# Mutating an antibody against a Bacteroidota toxin

The target, a toxin from Bacteroidota, presents a largely helical site where charged side chains lie among aromatic and aliphatic ones. Covering the nonpolar groups is generally favorable, but burying their charged neighbors costs energy unless new partners replace the water they lose. An antibody has to meet both demands on the same surface.

Target sequence, possibly a single domain of the toxin: MAKIRLSRKAIADLDGIWDYTVETWSEDQAVVYYRQIHTSILGLNRLPAFLEKKYEIIKPGLMGHKVGHHIIFYRKHRDGSIWVVRILHERMDYQRHLKATYGP

Starting antibody Fv: VH: EVQLVESGGGLVKPGGSLRLSCAASGYTDDWDFTHWVRQAPGKGLEWIGYIIIGIGKTHYNEKFKTRFTISVDKAKNSAYLQMNSLRAEDTAVYYCTRSRVGNRALLYWGQGTLVTVSS VL: DIQMTQSPSSLSASVGDRVTITCRASEDISNKLAWYQQKPGKVPKLLIYDASTLQTGVPSRFSGTGSGTDYTLTISSLQPEDVATYFCQQTKTTPLTFGQGTKLEIK

Computed backbone of the complex, before any changes:
Amino acid sequence: MAKIRLSRKAIADLDGIWDYTVETWSEDQAVVYYRQIHTSILGLNRLPAFLEKKYEIIKPGLMGHKVGHHIIFYRKHRDGSIWVVRILHERMDYQRHLKATYGP
Amino acid sequence: EVQLVESGGGLVKPGGSLRLSCAASGYTDDWDFTHWVRQAPGKGLEWIGYIIIGIGKTHYNEKFKTRFTISVDKAKNSAYLQMNSLRAEDTAVYYCTRSRVGNRALLYWGQGTLVTVSS
Amino acid sequence: DIQMTQSPSSLSASVGDRVTITCRASEDISNKLAWYQQKPGKVPKLLIYDASTLQTGVPSRFSGTGSGTDYTLTISSLQPEDVATYFCQQTKTTPLTFGQGTKLEIK
Repeated sequence: MAKIRLSRKAIADLDGIWDYTVETWSEDQAVVYYRQIHTSILGLNRLPAFLEKKYEIIKPGLMGHKVGHHIIFYRKHRDGSIWVVRILHERMDYQRHLKATYGP
Repeated sequence: EVQLVESGGGLVKPGGSLRLSCAASGYTDDWDFTHWVRQAPGKGLEWIGYIIIGIGKTHYNEKFKTRFTISVDKAKNSAYLQMNSLRAEDTAVYYCTRSRVGNRALLYWGQGTLVTVSS
Repeated sequence: DIQMTQSPSSLSASVGDRVTITCRASEDISNKLAWYQQKPGKVPKLLIYDASTLQTGVPSRFSGTGSGTDYTLTISSLQPEDVATYFCQQTKTTPLTFGQGTKLEIK
């Protein structure tokens, strides 16, 4: 079963991306960008292996997928489920943010 | 083509509550903006707020924010307007409308549902 | 909030007349303006968006012009079926706001 779940911090990351895009650009741009990220999350279970970047140095088993200016950080569990841990801007200090907010 | 159908209007006493429904059918895009707009009898149009059904994001006219809540049931492809603490001045025809991403002009309109707030 | 002011509030004209209705925004709306027609007893219908783009299915006698804060809806040759109240709406930012309406009658 290809269940995709978001951590509480990943949900908050999405809300923050929405708010920032609305404030900086427009509500229309927020829809476009949020849709792009949301669609990419729903596609993680079909992502070709060569598009998955490993972030083993940060956490064992941590994967990433770049969408626009953000990286979707996720883990694959043994039952085939996918857990989205964080969605961080590409220029953020990943190690600092992921260490502090790692979800299940 | 999108068809929008409002329902749930009626007579309510001041201080009461009412929930309006907006069912969408035909070709729909969950990423479009679904708006609520009202028109008092013989008066102009007033924008209440929107919801994006696919993601549940809302934005309200501050005039209504404390008394009105917009919500979604994705399974029914429907949006709702919960109206609380109703007043006589809330008497109006309530429309749901839809605009597309990139263009906030209100392209699709339902037929409206009448809400009357009277003692 | 961006306030929209229409002028005139009502007018009468004869079939065949050129009719103009104006709409002024309280600040620059960068051509993010829509026009609606509401015939008696009917729901509003989008005529024009982005100030000058005619919505599909709208007769070519309708046109929109303007920029900045000042916008105009023109009916080049008034027809009997154009009896309606006309509303402008700014589409630049929320809250979306409408003009108070212009009631058009045939004389």

All structures and binding effects here are computed, not measured. Residues are numbered sequentially along each chain, and antibody positions are labeled heavy or light. Each trial mutates the best design so far, called the parent sequence, and is judged against it.

## Trial 1: heavy I52V

Heavy Ile52 lies in CDR-H2. The starting antibody cannot be placed reliably on the toxin, so the contacts of this residue are unknown. After I52V, the antibody is predicted to hold the target more tightly than the parent sequence does, and the mutation is kept.

Val52 only grazes target Val31. Removing a methylene group may help the loop settle, but so light a contact does not explain the gain.

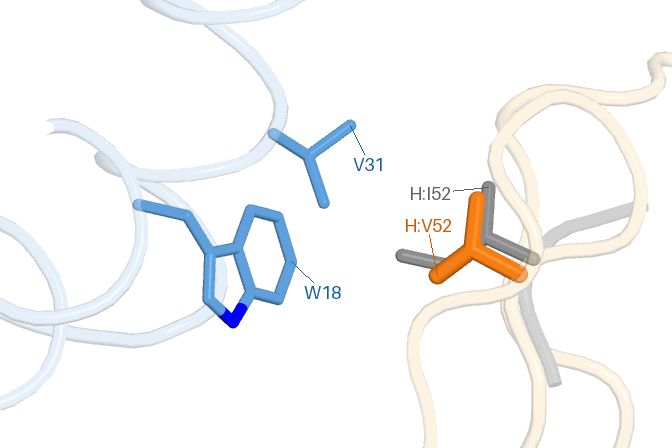
Heavy I52V near target Trp18 and Val31, with the old side chain in gray, the new one in orange and target residues in blue. These views use one predicted model apiece and draw its polar contacts as dashes; the text counts only contacts that most of the models share.

## Trial 2: heavy R100K

Heavy Arg100, in CDR-H3, has no consistent contact with the toxin. Predicted engagement with R100K is comparable to that of the parent sequence, so arginine stays. Lysine makes no lasting contact either and preserves the positive charge, which probably leaves the interface little to respond to.

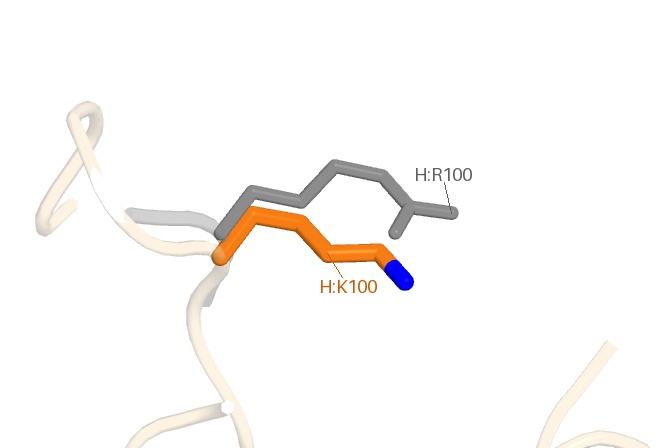
Heavy R100K, with no target residue close enough to draw.

## Trial 3: heavy Y50R

Heavy Tyr50, in CDR-H2, rests against target Glu27 and forms a hydrogen bond with it. With Y50R in place, predicted binding falls sharply, and the mutation is discarded.

The complex no longer has a well-defined arrangement. Arginine looks like a natural partner for glutamate, but opposite charge apparently cannot replace the fit of a rigid aromatic ring.

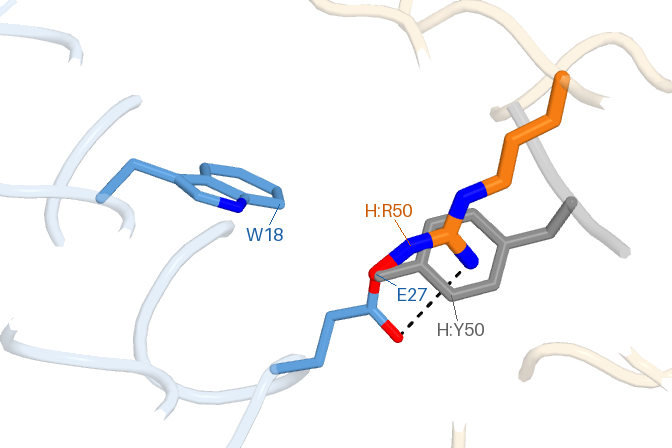
Heavy Y50R with target Trp18 and Glu27.

## Trial 4: heavy L107K

Heavy Leu107, near the end of CDR-H3, does not regularly touch the target. The modelled effect of L107K on binding is neutral, and the parent sequence is unchanged. Lysine also stays clear of the toxin, so the added charge seems to bring neither benefit nor penalty in this background.

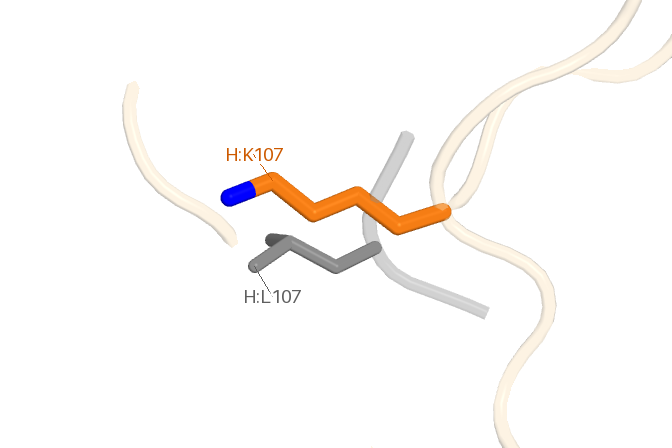
Heavy L107K, with no target residue within drawing range.

## Trial 5: light T53S and light T94F

Light Thr53, in CDR-L2, has no stable target contact, while light Thr94, in CDR-L3, hydrogen-bonds to target Glu27. With T53S and T94F together, the antibody appears in the model to bind more tightly. Both mutations are carried forward.

Ser53 remains out of contact, and Phe94 lies against Glu27 without the hydrogen bond. Heavy Arg104 loses its packing against Glu27 and its salt bridge to target Asp28. The ring may compensate by covering the glutamate's methylene groups, but this trial cannot divide the credit between the mutations.

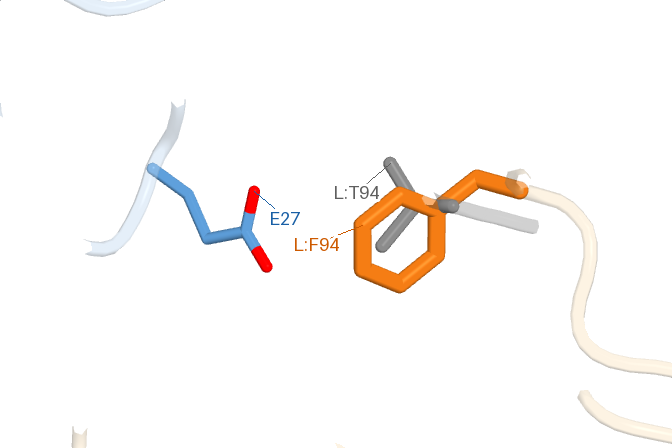
Light T94F beside target Glu27.

## Trial 6: heavy I55S

Heavy Ile55, in CDR-H2, nestles against target Trp18 and Tyr34. With I55S, predicted affinity falls steeply, so isoleucine is retained. The variant has no dependable placement on the toxin. Small, polar serine probably leaves uncovered the aromatic surface that isoleucine fits.

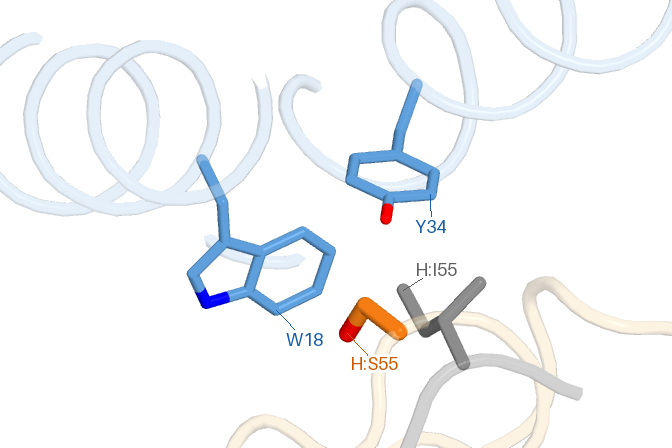
Heavy I55S superimposed on the parent's pose, with target Trp18 and Tyr34.

## Trial 7: heavy K57L

Heavy Lys57, also in CDR-H2, forms a salt bridge with target Asp15 and lies against both that residue and target Trp18. After K57L, the antibody is expected to hold the toxin far more loosely than the parent sequence, which is kept.

The binding geometry becomes uncertain. Lysine offers a hydrocarbon stem to the tryptophan and a charged tip to the aspartate, and leucine can plausibly imitate only the stem.

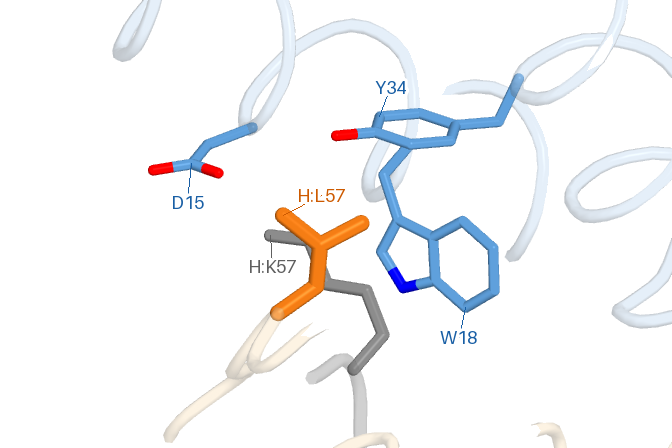
Heavy K57L with target Asp15, Trp18 and Tyr34.

## Trial 8: heavy Y50D

In the current parent sequence, heavy Tyr50 leans against target Glu27. Y50D greatly reduces computed engagement and is not adopted.

No reliable pose emerges. Aspartate may repel the glutamate, but arginine fared badly too, so loss of the ring is the likelier common cause.

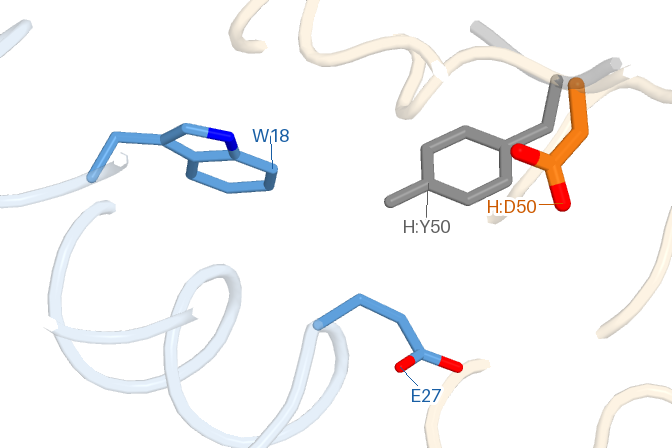
Heavy Y50D overlaid on the parent's pose, with target Trp18 and Glu27.

## Trial 9: heavy Y50V and heavy I55F

Heavy Tyr50 contacts target Glu27, and heavy Ile55 contacts target Trp18 and Tyr34. With Y50V and I55F in place, predicted binding drops heavily, and both are rejected.

The antibody's position on the toxin is unresolved. Valine may be too short at one site and phenylalanine too bulky at the other, although either mutation alone could account for the result.

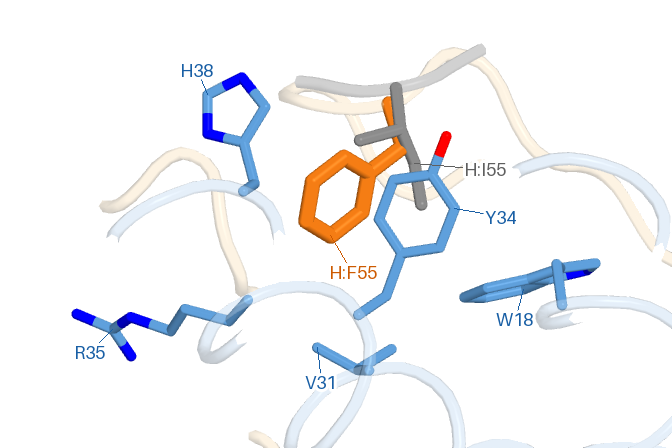
Heavy I55F among target Trp18, Val31, Tyr34, Arg35 and His38.

## Trial 10: heavy F33M

Heavy Phe33, in CDR-H1, presses against target Glu27 and Val31. Judged against the parent sequence, the predicted effect of F33M is a large reduction in binding, so phenylalanine remains.

The model cannot settle on a bound arrangement. Methionine is hydrophobic but flexible, which suggests that this position needs the shape of a flat ring as well as its nonpolar character.

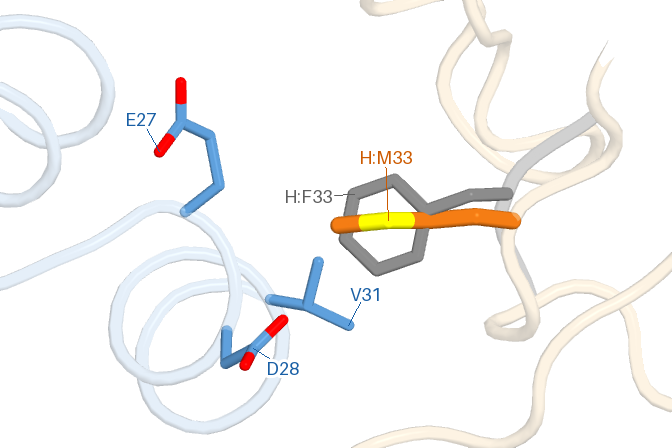
Heavy F33M with target Glu27, Asp28 and Val31.

## Trial 11: heavy L107K

Heavy Leu107 still has no regular target contact, but the parent sequence now includes the light-chain mutations from trial 5. With L107K, the antibody is computed to bind more tightly, and lysine is carried forward.

Lys107 itself remains away from the toxin. Elsewhere, heavy Asp29 gains a salt bridge to target Arg35, and heavy Tyr50 and His59 gain hydrogen bonds to target Glu27, while heavy Arg104 loses a salt bridge to that glutamate. The effect is presumably indirect. Given the neutral result in trial 4, it may depend on the surrounding sequence.

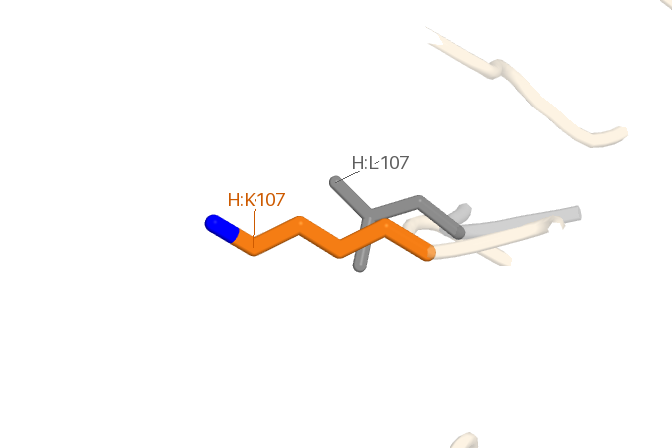
Heavy L107K, with no target residue near enough to show.

## Trial 12: heavy W31R

Heavy Trp31, in CDR-H1, spreads across target Val31, Tyr34, Arg35 and His38. With W31R, modelled affinity falls substantially, and tryptophan stays.

Arg31 forms a salt bridge with target Asp28, and the antibody shifts. Heavy Phe33 leaves target Val31 and meets Trp18, while heavy Ile55 picks up target Val31 and Arg35. The salt bridge from heavy Asp29 to Arg35 and the hydrogen bond from heavy Tyr50 to target Glu27 both disappear. The new ion pair seems a poor exchange for a broad indole ring that helps set the orientation.

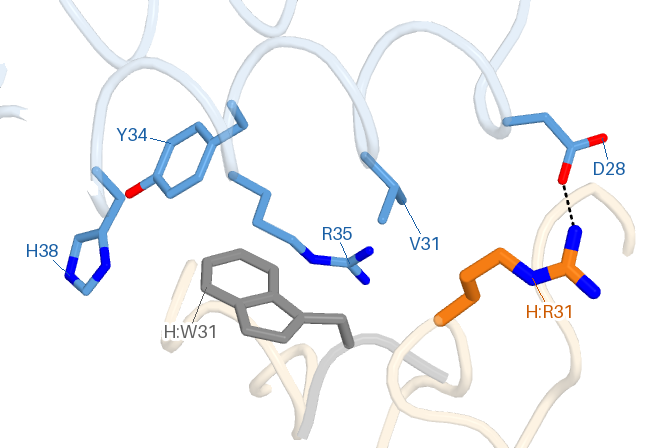
Heavy W31R with target Asp28, Val31, Tyr34, Arg35 and His38.

## Trial 13: heavy G54A

Heavy Gly54, in CDR-H2, makes no persistent contact with the target. After G54A, the antibody is predicted to grip the toxin more tightly, and this variant becomes the parent sequence.

Ala54 has no lasting contact either, so the contacts do not explain the result. Alanine restricts backbone motion and might steady the loop that presents heavy Ile55 and Lys57.

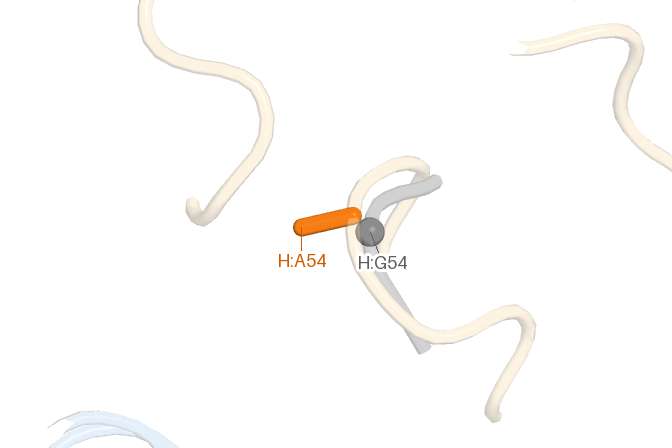
Heavy G54A, with no target residue close enough to appear.

## Trial 14: heavy Y50N and heavy V101L

Heavy Tyr50 both touches and hydrogen-bonds to target Glu27, while heavy Val101, in CDR-H3, sits against target Asp28 and Val31. Predicted engagement with Y50N and V101L is far below that of the parent sequence, and neither is kept.

Asn50 has no consistent target contact, whereas Leu101 keeps valine's partners. Heavy His59 trades its hydrogen bond to Glu27 for packing, heavy Arg104 forms a salt bridge to Glu27, and heavy Val52 meets target Val31. Losing the tyrosine is a plausible cause, in line with earlier trials, but leucine's share is unknown.

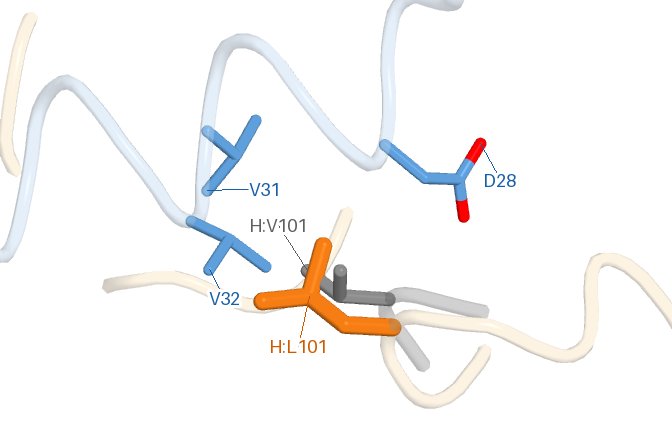
Heavy V101L with target Asp28, Val31 and Val32.

## Trial 15: light F94T

Light Phe94 lies against target Glu27, and F94T restores the starting residue. With it in place, predicted binding falls, so phenylalanine is retained.

Thr94 hydrogen-bonds to Glu27, and heavy Arg104 gains packing and a salt bridge there, while heavy His59 loses its hydrogen bond to the same residue. Because light Ser53 is unchanged, this trial isolates a preference for Phe94. Covering the glutamate appears more useful at this position than hydrogen bonding to it.

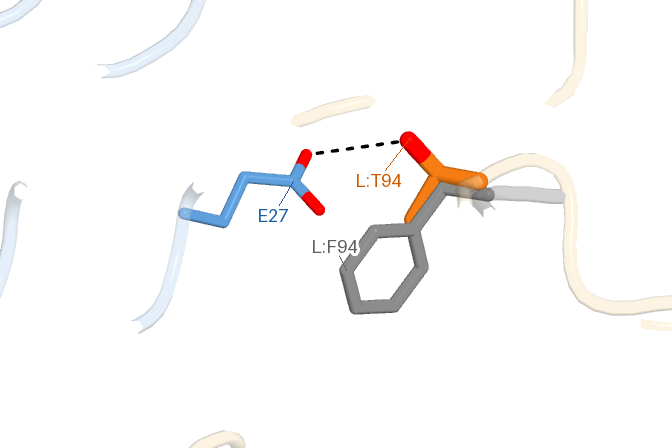
Light F94T beside target Glu27.

## Trial 16: heavy V101W

Heavy Val101 fits against target Asp28 and Val31. The computed effect of V101W on binding is a large reduction, and the parent sequence stands.

Trp101 touches Val31 but no longer Asp28. Heavy Phe33 also loses contact with Asp28, and heavy Arg104 gains a salt bridge to target Glu27. The indole is probably too large to let its neighbors sit closely against the helix.

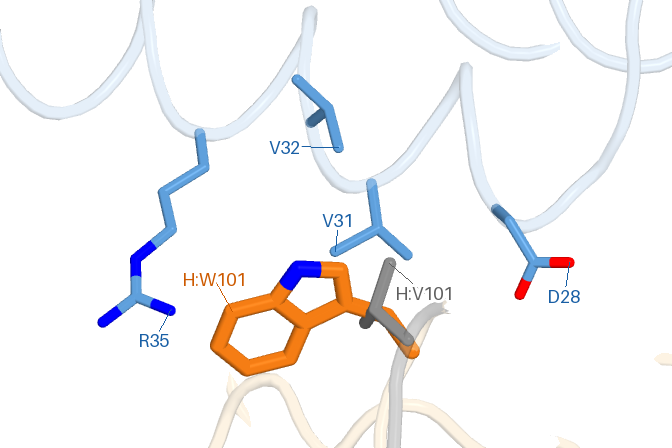
Heavy V101W with target Asp28, Val31, Val32 and Arg35.

## Trial 17: heavy K57M

Heavy Lys57 pairs its charge with target Asp15 and runs alongside target Trp18. With K57M, the antibody appears in the model to bind much less tightly, so lysine stays.

The variant cannot be positioned with confidence. Methionine comes closer than leucine to lysine's long, unbranched shape, yet both fare poorly, which points to the missing positive charge.

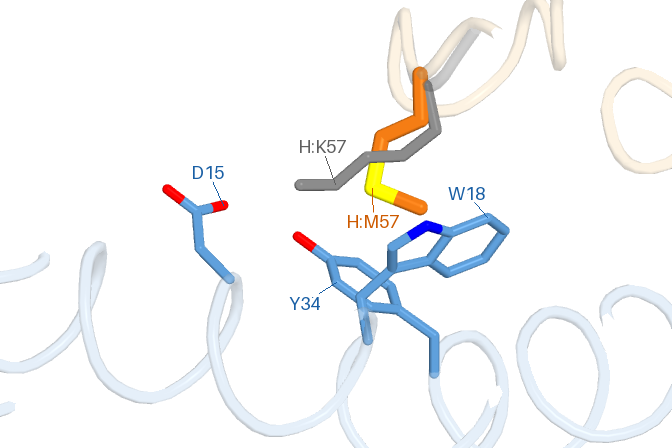
Heavy K57M placed on the parent's pose, with target Asp15, Trp18 and Tyr34.

## The resulting antibody

The best design overall is the one from trial 13, carrying heavy I52V, G54A and L107K with light T53S and T94F. It is predicted to bind far better than the starting antibody and has a confidently modelled interface.

Final sequence: VH: EVQLVESGGGLVKPGGSLRLSCAASGYTDDWDFTHWVRQAPGKGLEWIGYIVIAIGKTHYNEKFKTRFTISVDKAKNSAYLQMNSLRAEDTAVYYCTRSRVGNRALKYWGQGTLVTVSS VL: DIQMTQSPSSLSASVGDRVTITCRASEDISNKLAWYQQKPGKVPKLLIYDASSLQTGVPSRFSGTGSGTDYTLTISSLQPEDVATYFCQQTKTFPLTFGQGTKLEIK

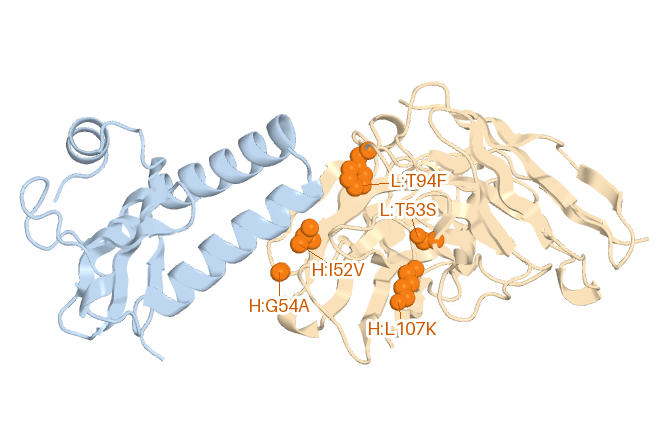
The whole final complex, with the target in pale blue, the antibody in pale orange and side chains that differ from the start as orange spheres.

## What this target wants from a binder

The predictions favor an interface carried mainly by the heavy chain, with closely fitted rings. Heavy Trp31 covers target Val31, Tyr34, Arg35 and His38, and heavy Phe33 covers target Glu27, Asp28 and Val31. Target Glu27 is also flanked by heavy Tyr50 and light Phe94, with hydrogen bonds from Tyr50 and heavy His59. Branched aliphatic side chains suit heavy Ile55, against target Trp18 and Tyr34, and heavy Val101, against target Asp28 and Val31.

Heavy position 57 appears to need a long, positively charged side chain that lies along target Trp18 and pairs with Asp15. Salt bridges also join heavy Asp29 to target Arg35 and heavy Arg104 to target Asp28, which accepts a backbone hydrogen bond from heavy Gly102, though these antibody positions are not tested by mutation. Heavy Val52, Ala54 and Lys107 are favored despite little or no direct contact.

The predictions argue against trading the interface rings for charged or flexible side chains, making heavy position 55 small and polar, neutralizing heavy Lys57, or crowding heavy position 101 with tryptophan. On this surface, a new salt bridge or hydrogen bond is unlikely to repay the loss of well-fitted packing.